# Tuning a nanobody against a bacterial dihydrofolate reductase

Our starting design was a nanobody of 119 residues, modelled against dihydrofolate reductase from Massilicoli timonensis. All structures and changes in binding here were predicted, and none was measured.

Target: MIACIVCMSPNGVIGKDGVMPWHDPQELHYFKEQTMGKDILMGSVTYAHLPNPLPGRKIHVLTRHTNIIQKEAITLWSEKAAVLDRWKDSDDILMVCGGASIYEQFLPYAKRLYLSILKTNYEGDRFFPAFDEEMWELIEKRQYATFDAYQLQRKTK

Starting nanobody: QVQLQESGGGLVQAGGSLRLSCAASGTTVKSRAYGWYRQAPGKQREWVAGITFLDDTYYADFVKGRFTISRDNAKNTVFLQMNSLKPEDTAVYYCNRIGYDGPDSDYPWGKGTQVTVSS

A model of the two together, with the target as the first chain:
């Protein structure tokens, strides 16, 4: 199963100059809780900007570059199709973590969306891709001091 | 073709109120994220308020407690209620889908509606 997990500003920003323009420790803890013990997928820019390794998660990077500086053991993928073949119809969960190009490629296949919306607005140059909100139902909403967390499920046809 | 038409602007004294409307055609406002934006002369367009597809609302700090975003699905319209207006609120106001504000978007920007707040 493919799921997406994203934190964005109220106007849909997910990044500025290749990084998140905010630092929210409570949202980072939420991200850790949702991803712990799972396979996670990201692009090379997102991986390069991680401040530290992500212990307890199996890291996958989708990139055509072969010279990635590895901070830990990672699995490299050169083709979206190979990633989809492994996880699209599996009982195993792949958590897609960005950036914008990676969300755009995998969101059409995602059955679950973990969406955090910050309560403070931030300017940026990368946005979460548009999606058909009518195709998604709310499973759970959690309210935090600095953000709201939505867990959404794709409706069955 | 998607069209978003803003209306309800005008000239108002400081402390006054206006209600802006964003009428959609070729798309729906139901279950979609919409925002209001504004552009003052010589400045870049800035986000003012947003409503999520689940009807949760968010506001820029400079308008919190004064502005309210809402929608009416039957009228296919998004609203911005603007109270306690200040001269610095003077701008052209636009609506759009959140995340659709790029030049190649399927959601083209409308002409906007002018809001002028006199002291």
């Amino acid at each position: 199963m493919i799921a997406c997990i994203v934190c964005m500003s109220p106007n849909g920003v997910i990044g500025k100059d290749g990084v998140m323009p905010w630092h929210d420790p409570q949202e980072l803890h939420y991200f850790k809780e949702q991803t712990m013990g799972k396979d996670i997928l990201m692009g090379s820019v997102t991986y390069a900007h991680l401040p530290n390794p992500l212990p307890g998660r199996k890291i996958h990077v989708l990139t055509r570059h072969t010279n990635i500086i590895q901070k830990e053991a990672i699995t490299l993928w050169s083709e979206k199709a190979a990633v989809l073949d492994r996880w699209k119809d599996s009982d195993d969960i792949l958590m897609v973590c960005g950036g914008a190009s990676i969300y755009e490629q995998f969101l059409p296949y995602a059955k679950r969306l973990y969406l955090s919306i910050l309560k403070t607005n931030y300017e940026g140059d990368r946005f979460f891709p548009a999606f058909d909100e009518e195709m998604w139902e709310l499973i759970e909403k959690r309210q935090y001091a600095t953000f709201d967390a939505y867990q959404l499920q794709r409706k069955t046809k | 073709q998607v069209q978003l038409q803003e209306s309800g602007g005008g000239l108002v004294q400081a402390g006054g109120s206006l209600r802006l409307s964003c009428a959609a055609s070729g798309t729906t406002v139901k279950s979609r994220a919409y925002g209001w934006y504004r552009q003052a002369p010589g400045k870049q367009r800035e986000w003012v308020a947003g409503i999520t597809f689940l009807d949760d609302t968010y506001y820029a700090d400079f308008v919190k407690g004064r502005f309210t975003i809402s929608r009416d699905n039957a009228k296919n319209t998004v609203f911005l209620q603007m109270n306690s207006l200040k001269p610095e609120d003077t701008a052209v106001y636009y609506c759009n889908r959140i995340g659709y504000d790029g030049p190649d978007s399927d959601y083209p920007w409308g002409k906007g509606t002018q809001v002028t707040v006199s002291s």

With each chain numbered sequentially, rather than by an antibody scheme, let us see how it sat. CDR2 lay against the target's strands, around Ile117, Lys141 and Tyr150. The nanobody's Arg97 and Ala33 backbone both held the target's helical Glu133, while its Trp47, Ile98 and Tyr100 rested on target loops. Each trial modified the best design so far, the incumbent, and was compared with it.

## 1. R32K and F53H

In CDR1, Arg32 had grazed target Asp132 and Glu133; in CDR2, Phe53 had packed against target Glu133 and Leu152. The pair was predicted to impair binding severely. No reliable pose emerged, so we can only suspect that polar histidine suited the leucine poorly.

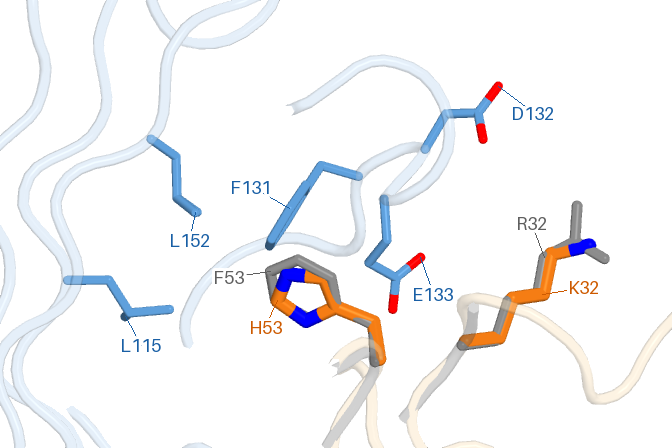
F53H and R32K, overlaid on the earlier pose near target Phe131, Glu133 and Leu152, with old side chains gray, new ones orange and target residues blue. Here and below, any dashes link polar atoms that lie close in one sampled model; a bond that most other predictions lack is treated as absent in the text.

## 2. T52S and D56L

Staying in CDR2, Thr52 had only brushed target Ile117, whereas Asp56 had formed a salt bridge to target Lys141 and a hydrogen bond to Tyr150. This variant was far inferior by the score. It could not be placed with confidence, perhaps because leucine can supply neither polar interaction.

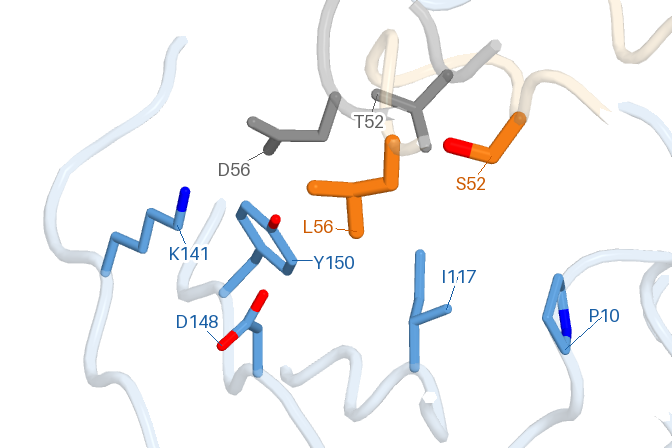
D56L and T52S with target Ile117, Lys141 and Tyr150.

## 3. T52N and D101G

Thr52, with its faint contact to target Ile117, now changed alongside CDR3's Asp101, which had skimmed target Phe127. Together they were predicted to improve binding, giving us a new incumbent. Asn52 hydrogen-bonded to target Tyr150, while Gly101 had no persistent partner. The added bond may have helped, evidently without being outweighed by the nanobody's Asp56 now lying near the like-charged target Asp148.

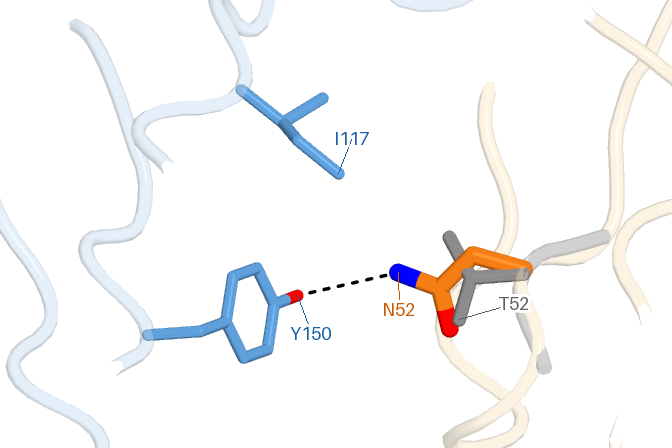
T52N beside target Ile117 and Tyr150.

## 4. F53L and L54F

Here two CDR2 neighbors traded side chains. Phe53 had leaned on target Glu133 and Leu152, and Leu54 on target Leu138 and Tyr150. By the score, the swap was inferior. Leu53 lost Leu152, which Phe54 picked up while keeping the old leucine's partners. Covering the same residues from another position apparently did not reproduce the fit.

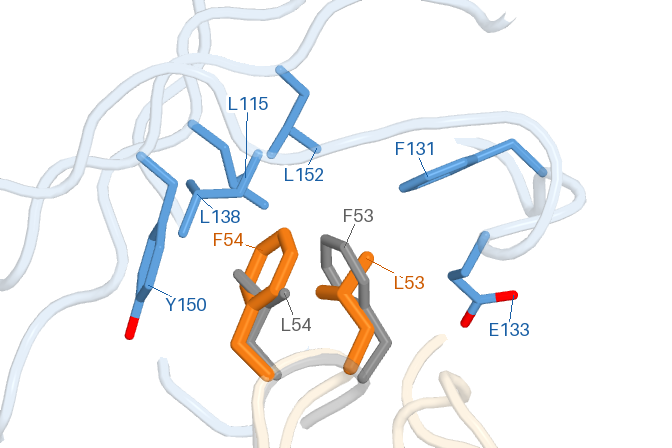
L54F and F53L among target Glu133, Leu138, Tyr150 and Leu152.

## 5. R97S and P103F

In CDR3, Arg97 had made a salt bridge with target Glu133, and Pro103 had no regular contact. Binding was predicted to be greatly impaired. Neither replacement engaged the target consistently, and the nanobody's Ala33 also lost its backbone bond to Glu133. Losing both polar links to that glutamate is the likeliest explanation.

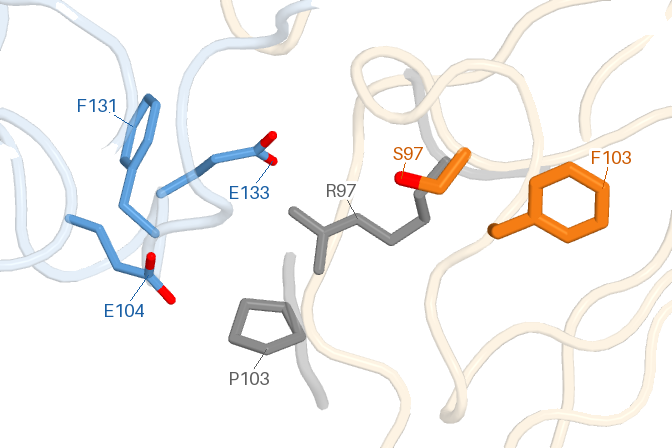
R97S and P103F with target Glu104, Phe131 and Glu133.

## 6. L54R and R97G

Leu54 had rested on target Leu138 and Tyr150, while Arg97 had paired with target Glu133. The result was much inferior by the score, with no dependable pose. Placing a charge on a hydrophobic patch and removing a salt bridge could each have been costly.

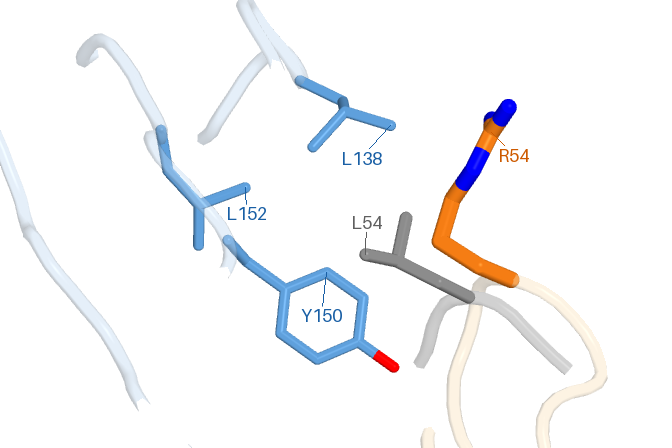
L54R near target Leu138, Tyr150 and Leu152.

## 7. L54H and Y58F

Leu54 again gave way, over target Leu138 and Tyr150. Tyr58, also in CDR2, had packed on target Pro10, Ile117 and Lys119 and hydrogen-bonded to Asp148 and Tyr150. These substitutions were predicted to impair binding sharply. Both new residues kept the packing partners, but Phe58 lacked the hydrogen bonds, and the nanobody's Tyr100 moved from target Ala130 to Met8 and Gly12. Histidine's polarity may have mattered, though we cannot separate it from the missing hydroxyl.

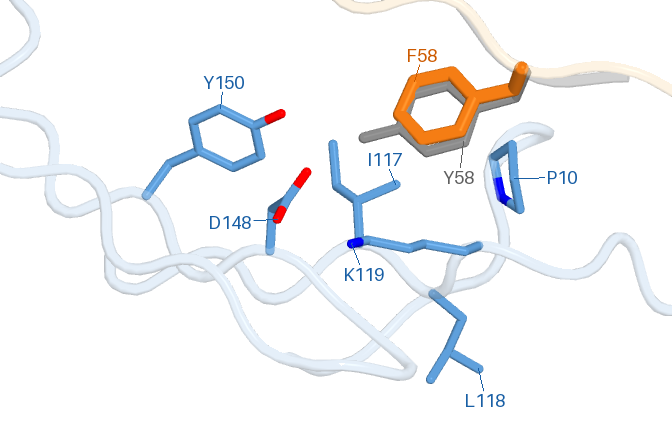
Y58F with target Pro10, Ile117, Lys119, Asp148 and Tyr150.

## 8. F53L and G102A

Phe53 had contacted target Glu133 and Leu152; Gly102, in CDR3, had touched nothing consistently. The score placed this variant far below the incumbent, and its pose was uncertain. Leucine had already covered less of the target in trial 4, and alanine might additionally have restricted the loop.

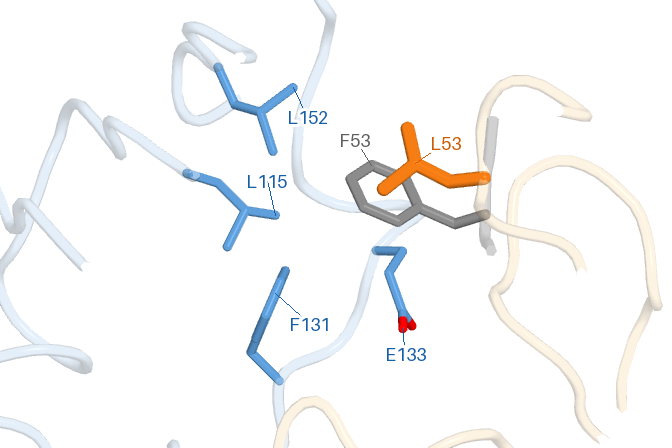
F53L near target Leu115, Phe131, Glu133 and Leu152.

## 9. V29I and G99Q

Val29, in CDR1, had no lasting contact, and CDR3's Gly99 had just reached target Asn11 and Phe127. Predicted binding was essentially unchanged, so the incumbent stayed. Neither new side chain found a steady partner. The nanobody's Tyr100 exchanged target Ala130 for Met8, Gly12 and Phe131, and its Trp47 left target Asn11, so gains and losses perhaps balanced.

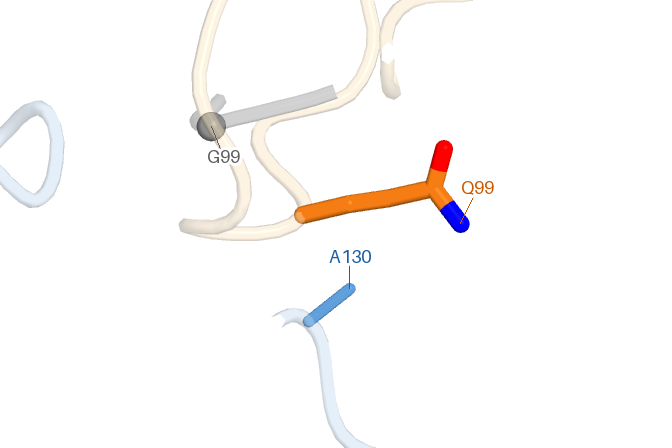
G99Q near target Ala130, with the old binder overlaid on the new pose.

## 10. Y58F and G99P

Tyr58 had packed on target Pro10, Ile117 and Lys119, bonding to Asp148 and Tyr150, while Gly99 had grazed target Asn11 and Phe127. This combination was superior by the score and was carried forward. Phe58 retained only Pro10 and Ile117, but Pro99 packed against both of the glycine's neighbors, and the nanobody's Tyr100 added target Met8, Gly12 and Phe131. Proline may have braced CDR3 enough to offset the lost hydrogen bonds.

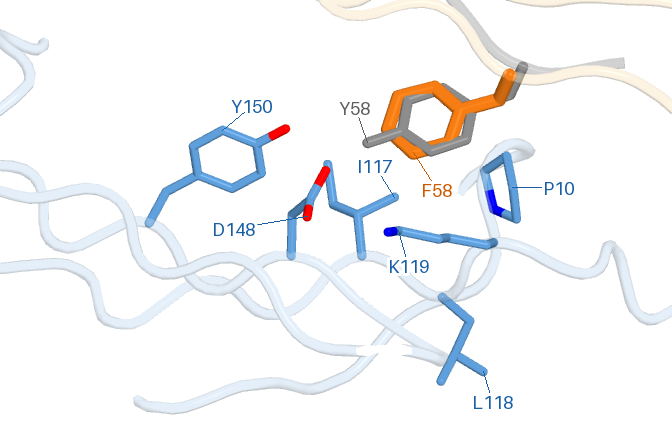
Y58F beside target Pro10, Ile117, Asp148 and Tyr150.

## 11. R32K and Y100W

By now Arg32 had formed a salt bridge with target Glu134, and Tyr100 lay against target Met8, Gly12, Ala130 and Phe131. The substitutions were predicted to impair binding. Lys32 scarcely reached target Glu133 and Glu134, while Trp100 gained target Phe128 but lost Gly12 and Ala130. The larger ring may have fitted these loops less well.

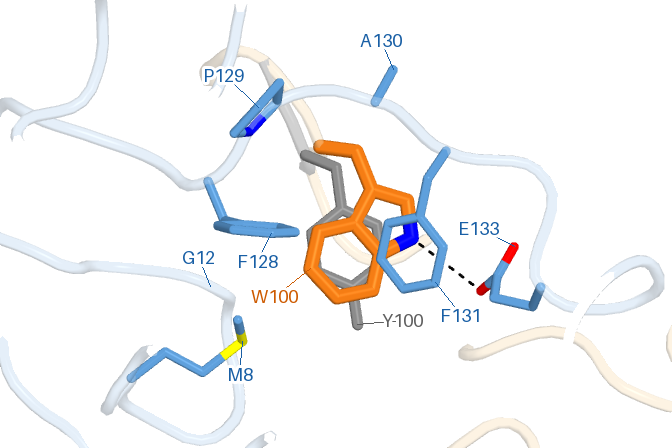
Y100W among target Met8, Gly12, Phe128, Ala130 and Phe131.

## 12. R32K and I98V

Arg32, bridged to target Glu134, was this time replaced together with CDR3's Ile98, which had packed on target Asn11. The variant proved superior by the score and became the incumbent. Lys32 again gave up the bridge, and Val98 kept Asn11. The nanobody's Ser31 gained target Glu134, while its Tyr100 lost target Met8. These contacts do not readily explain the gain, but the shared lysine makes tryptophan the likelier problem in trial 11.

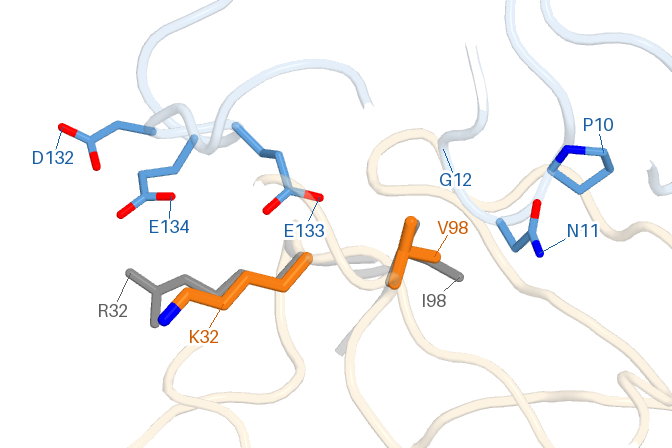
I98V and R32K with target Asn11, Glu133 and Glu134.

## 13. S31L and P103K

Ser31, in CDR1, had rested against target Glu134, and Pro103 had come to lie on target Phe127. Changing both was predicted to impair binding. Each replacement kept the same partner, so the contacts leave the cause open. Possibly leucine suited an acidic neighbor poorly, or CDR3 missed proline's rigidity.

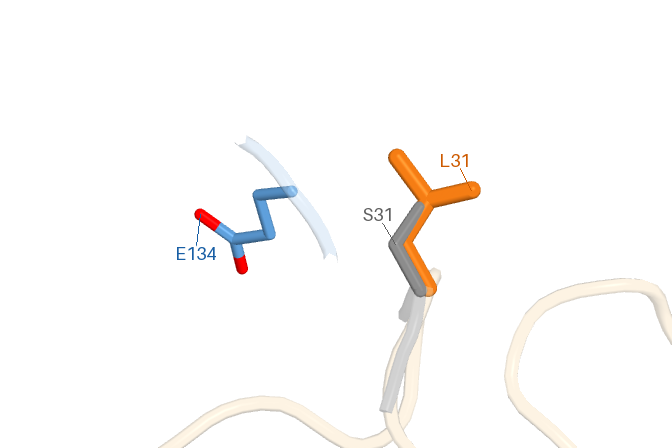
S31L beside target Glu134.

## 14. F58Y and Y59I

Back in CDR2, Phe58 had packed on target Pro10 and Ile117, and Tyr59 had brushed target Lys119. The pair was predicted to improve binding and joined the incumbent. The restored Tyr58 recovered Lys119 and its hydrogen bond to target Tyr150, whereas Ile59 made no stable contact. The hydroxyl plausibly contributed, although an indirect effect of isoleucine remains possible.

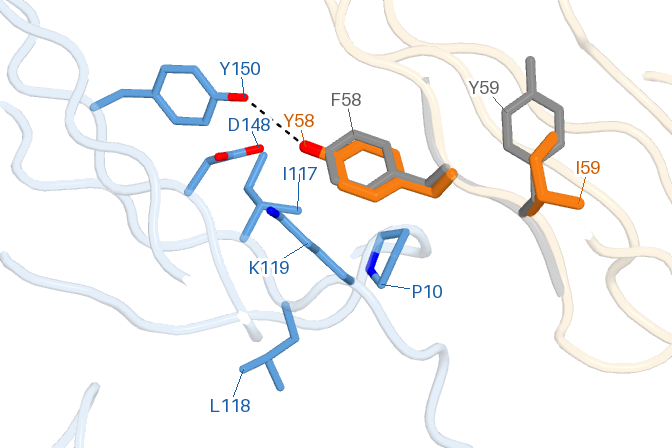
F58Y and Y59I with target Pro10, Ile117, Lys119 and Tyr150.

## 15. F53Y and G101N

Phe53 now nestled among target Leu115, Phe131, Glu133 and Leu152, and Gly101 shared a backbone hydrogen bond with target Phe128. By the score, the variant was greatly inferior. Yet Tyr53, while losing Leu115, bonded to the target's Trp136 backbone, and Asn101 kept the Phe128 bond, packed on target Pro129 and Ala130, and bonded to the Ala130 backbone. The new bonds may not have repaid the cost of burying polar groups or replacing a flexible glycine.

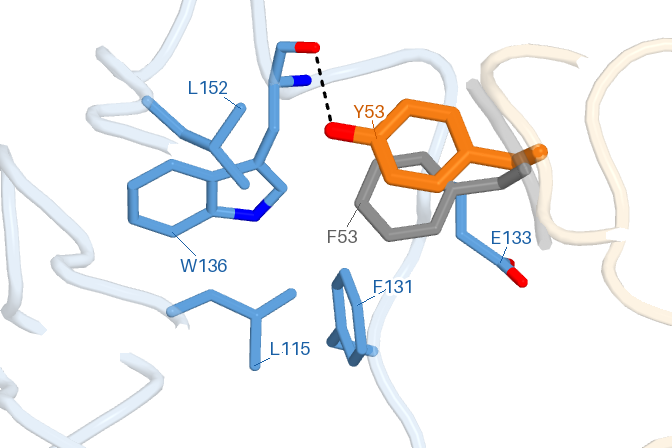
F53Y among target Leu115, Phe131, Glu133, Trp136 and Leu152.

## 16. K32A and Y58F

Lys32 had settled against target Glu133; Tyr58 had packed on target Pro10, Ile117 and Lys119 and bonded to Tyr150. A large impairment of binding was predicted. Ala32 hardly reached the glutamate, Phe58 lost Lys119 and the hydrogen bond, and the nanobody's Asn52 slipped off target Ile117. Since Phe58 had been tolerated in trial 10, shortening residue 32 probably shared the blame.

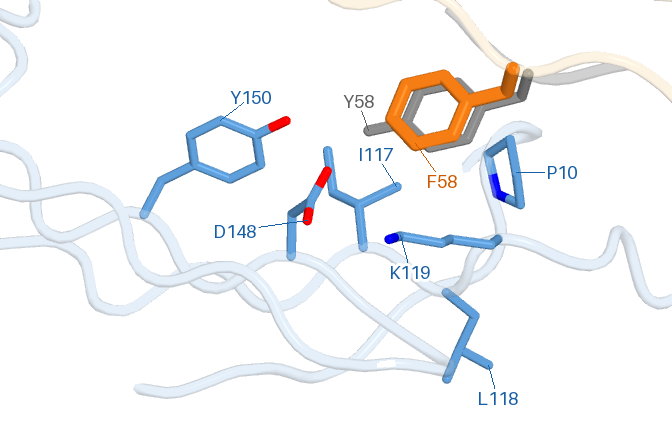
Y58F against target Pro10, Ile117, Lys119 and Tyr150.

## 17. K32R and A33G

Both CDR1 residues had engaged target Glu133, Lys32 by packing and Ala33 through its backbone. The variant was about level by the score, and the incumbent remained. Arg32 formed a salt bridge with target Glu134, and Gly33 preserved the backbone bond, which needs no side chain. Any benefit from the bridge may have been offset by a looser loop.

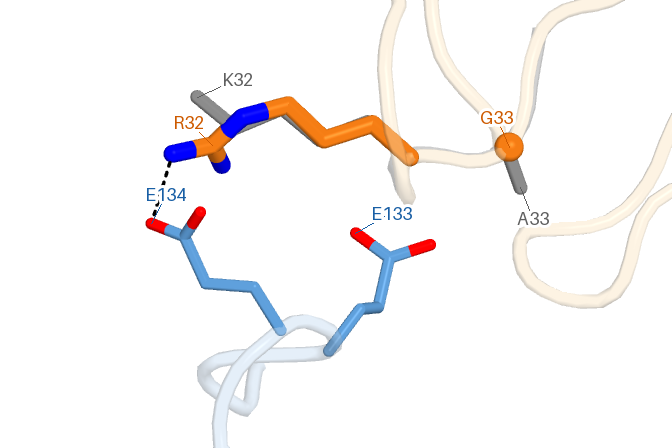
K32R and A33G beside target Glu133 and Glu134.

## The best design and what this target wants

The best design came from trial 14. It carried R32K, T52N, Y59I, I98V, G99P and D101G, had a confidently modelled interface, and was far superior to the start by the score.

Final nanobody: QVQLQESGGGLVQAGGSLRLSCAASGTTVKSKAYGWYRQAPGKQREWVAGINFLDDTYIADFVKGRFTISRDNAKNTVFLQMNSLKPEDTAVYYCNRVPYGGPDSDYPWGKGTQVTVSS

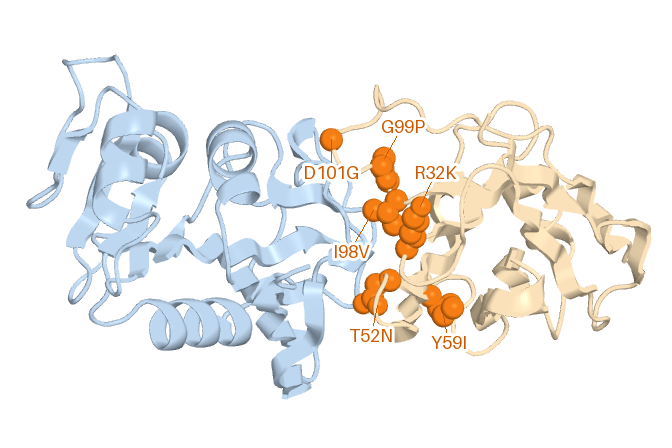
The whole final complex, with the target pale blue, the binder pale orange and side chains differing from the start as orange spheres.

Because substitutions came in pairs, our lessons are inferences. The predictions favor holding target Glu133 with the nanobody's Arg97 and the backbone of its residue 33, with lysine or arginine alongside at 32. They favor hydrophobic packing from CDR2: Phe53 against target Leu115, Phe131 and Leu152, and Leu54 against target Leu138 and Tyr150. Around that tyrosine they favor hydrogen bonds from the nanobody's Asn52, Asp56 and, less strictly, Tyr58, with Asp56 also pairing with target Lys141.

In CDR3, the predictions favor compact residues around Tyr100: Val98 on target Asn11, Pro99 and Pro103 on target Phe127, and Gly101 bonded to the target's Phe128 backbone. They argue against removing the nanobody's charges at 56 or 97, putting polar side chains at 53 or 54, or enlarging Tyr100 to tryptophan. Extra contacts alone were no guarantee of better predicted binding.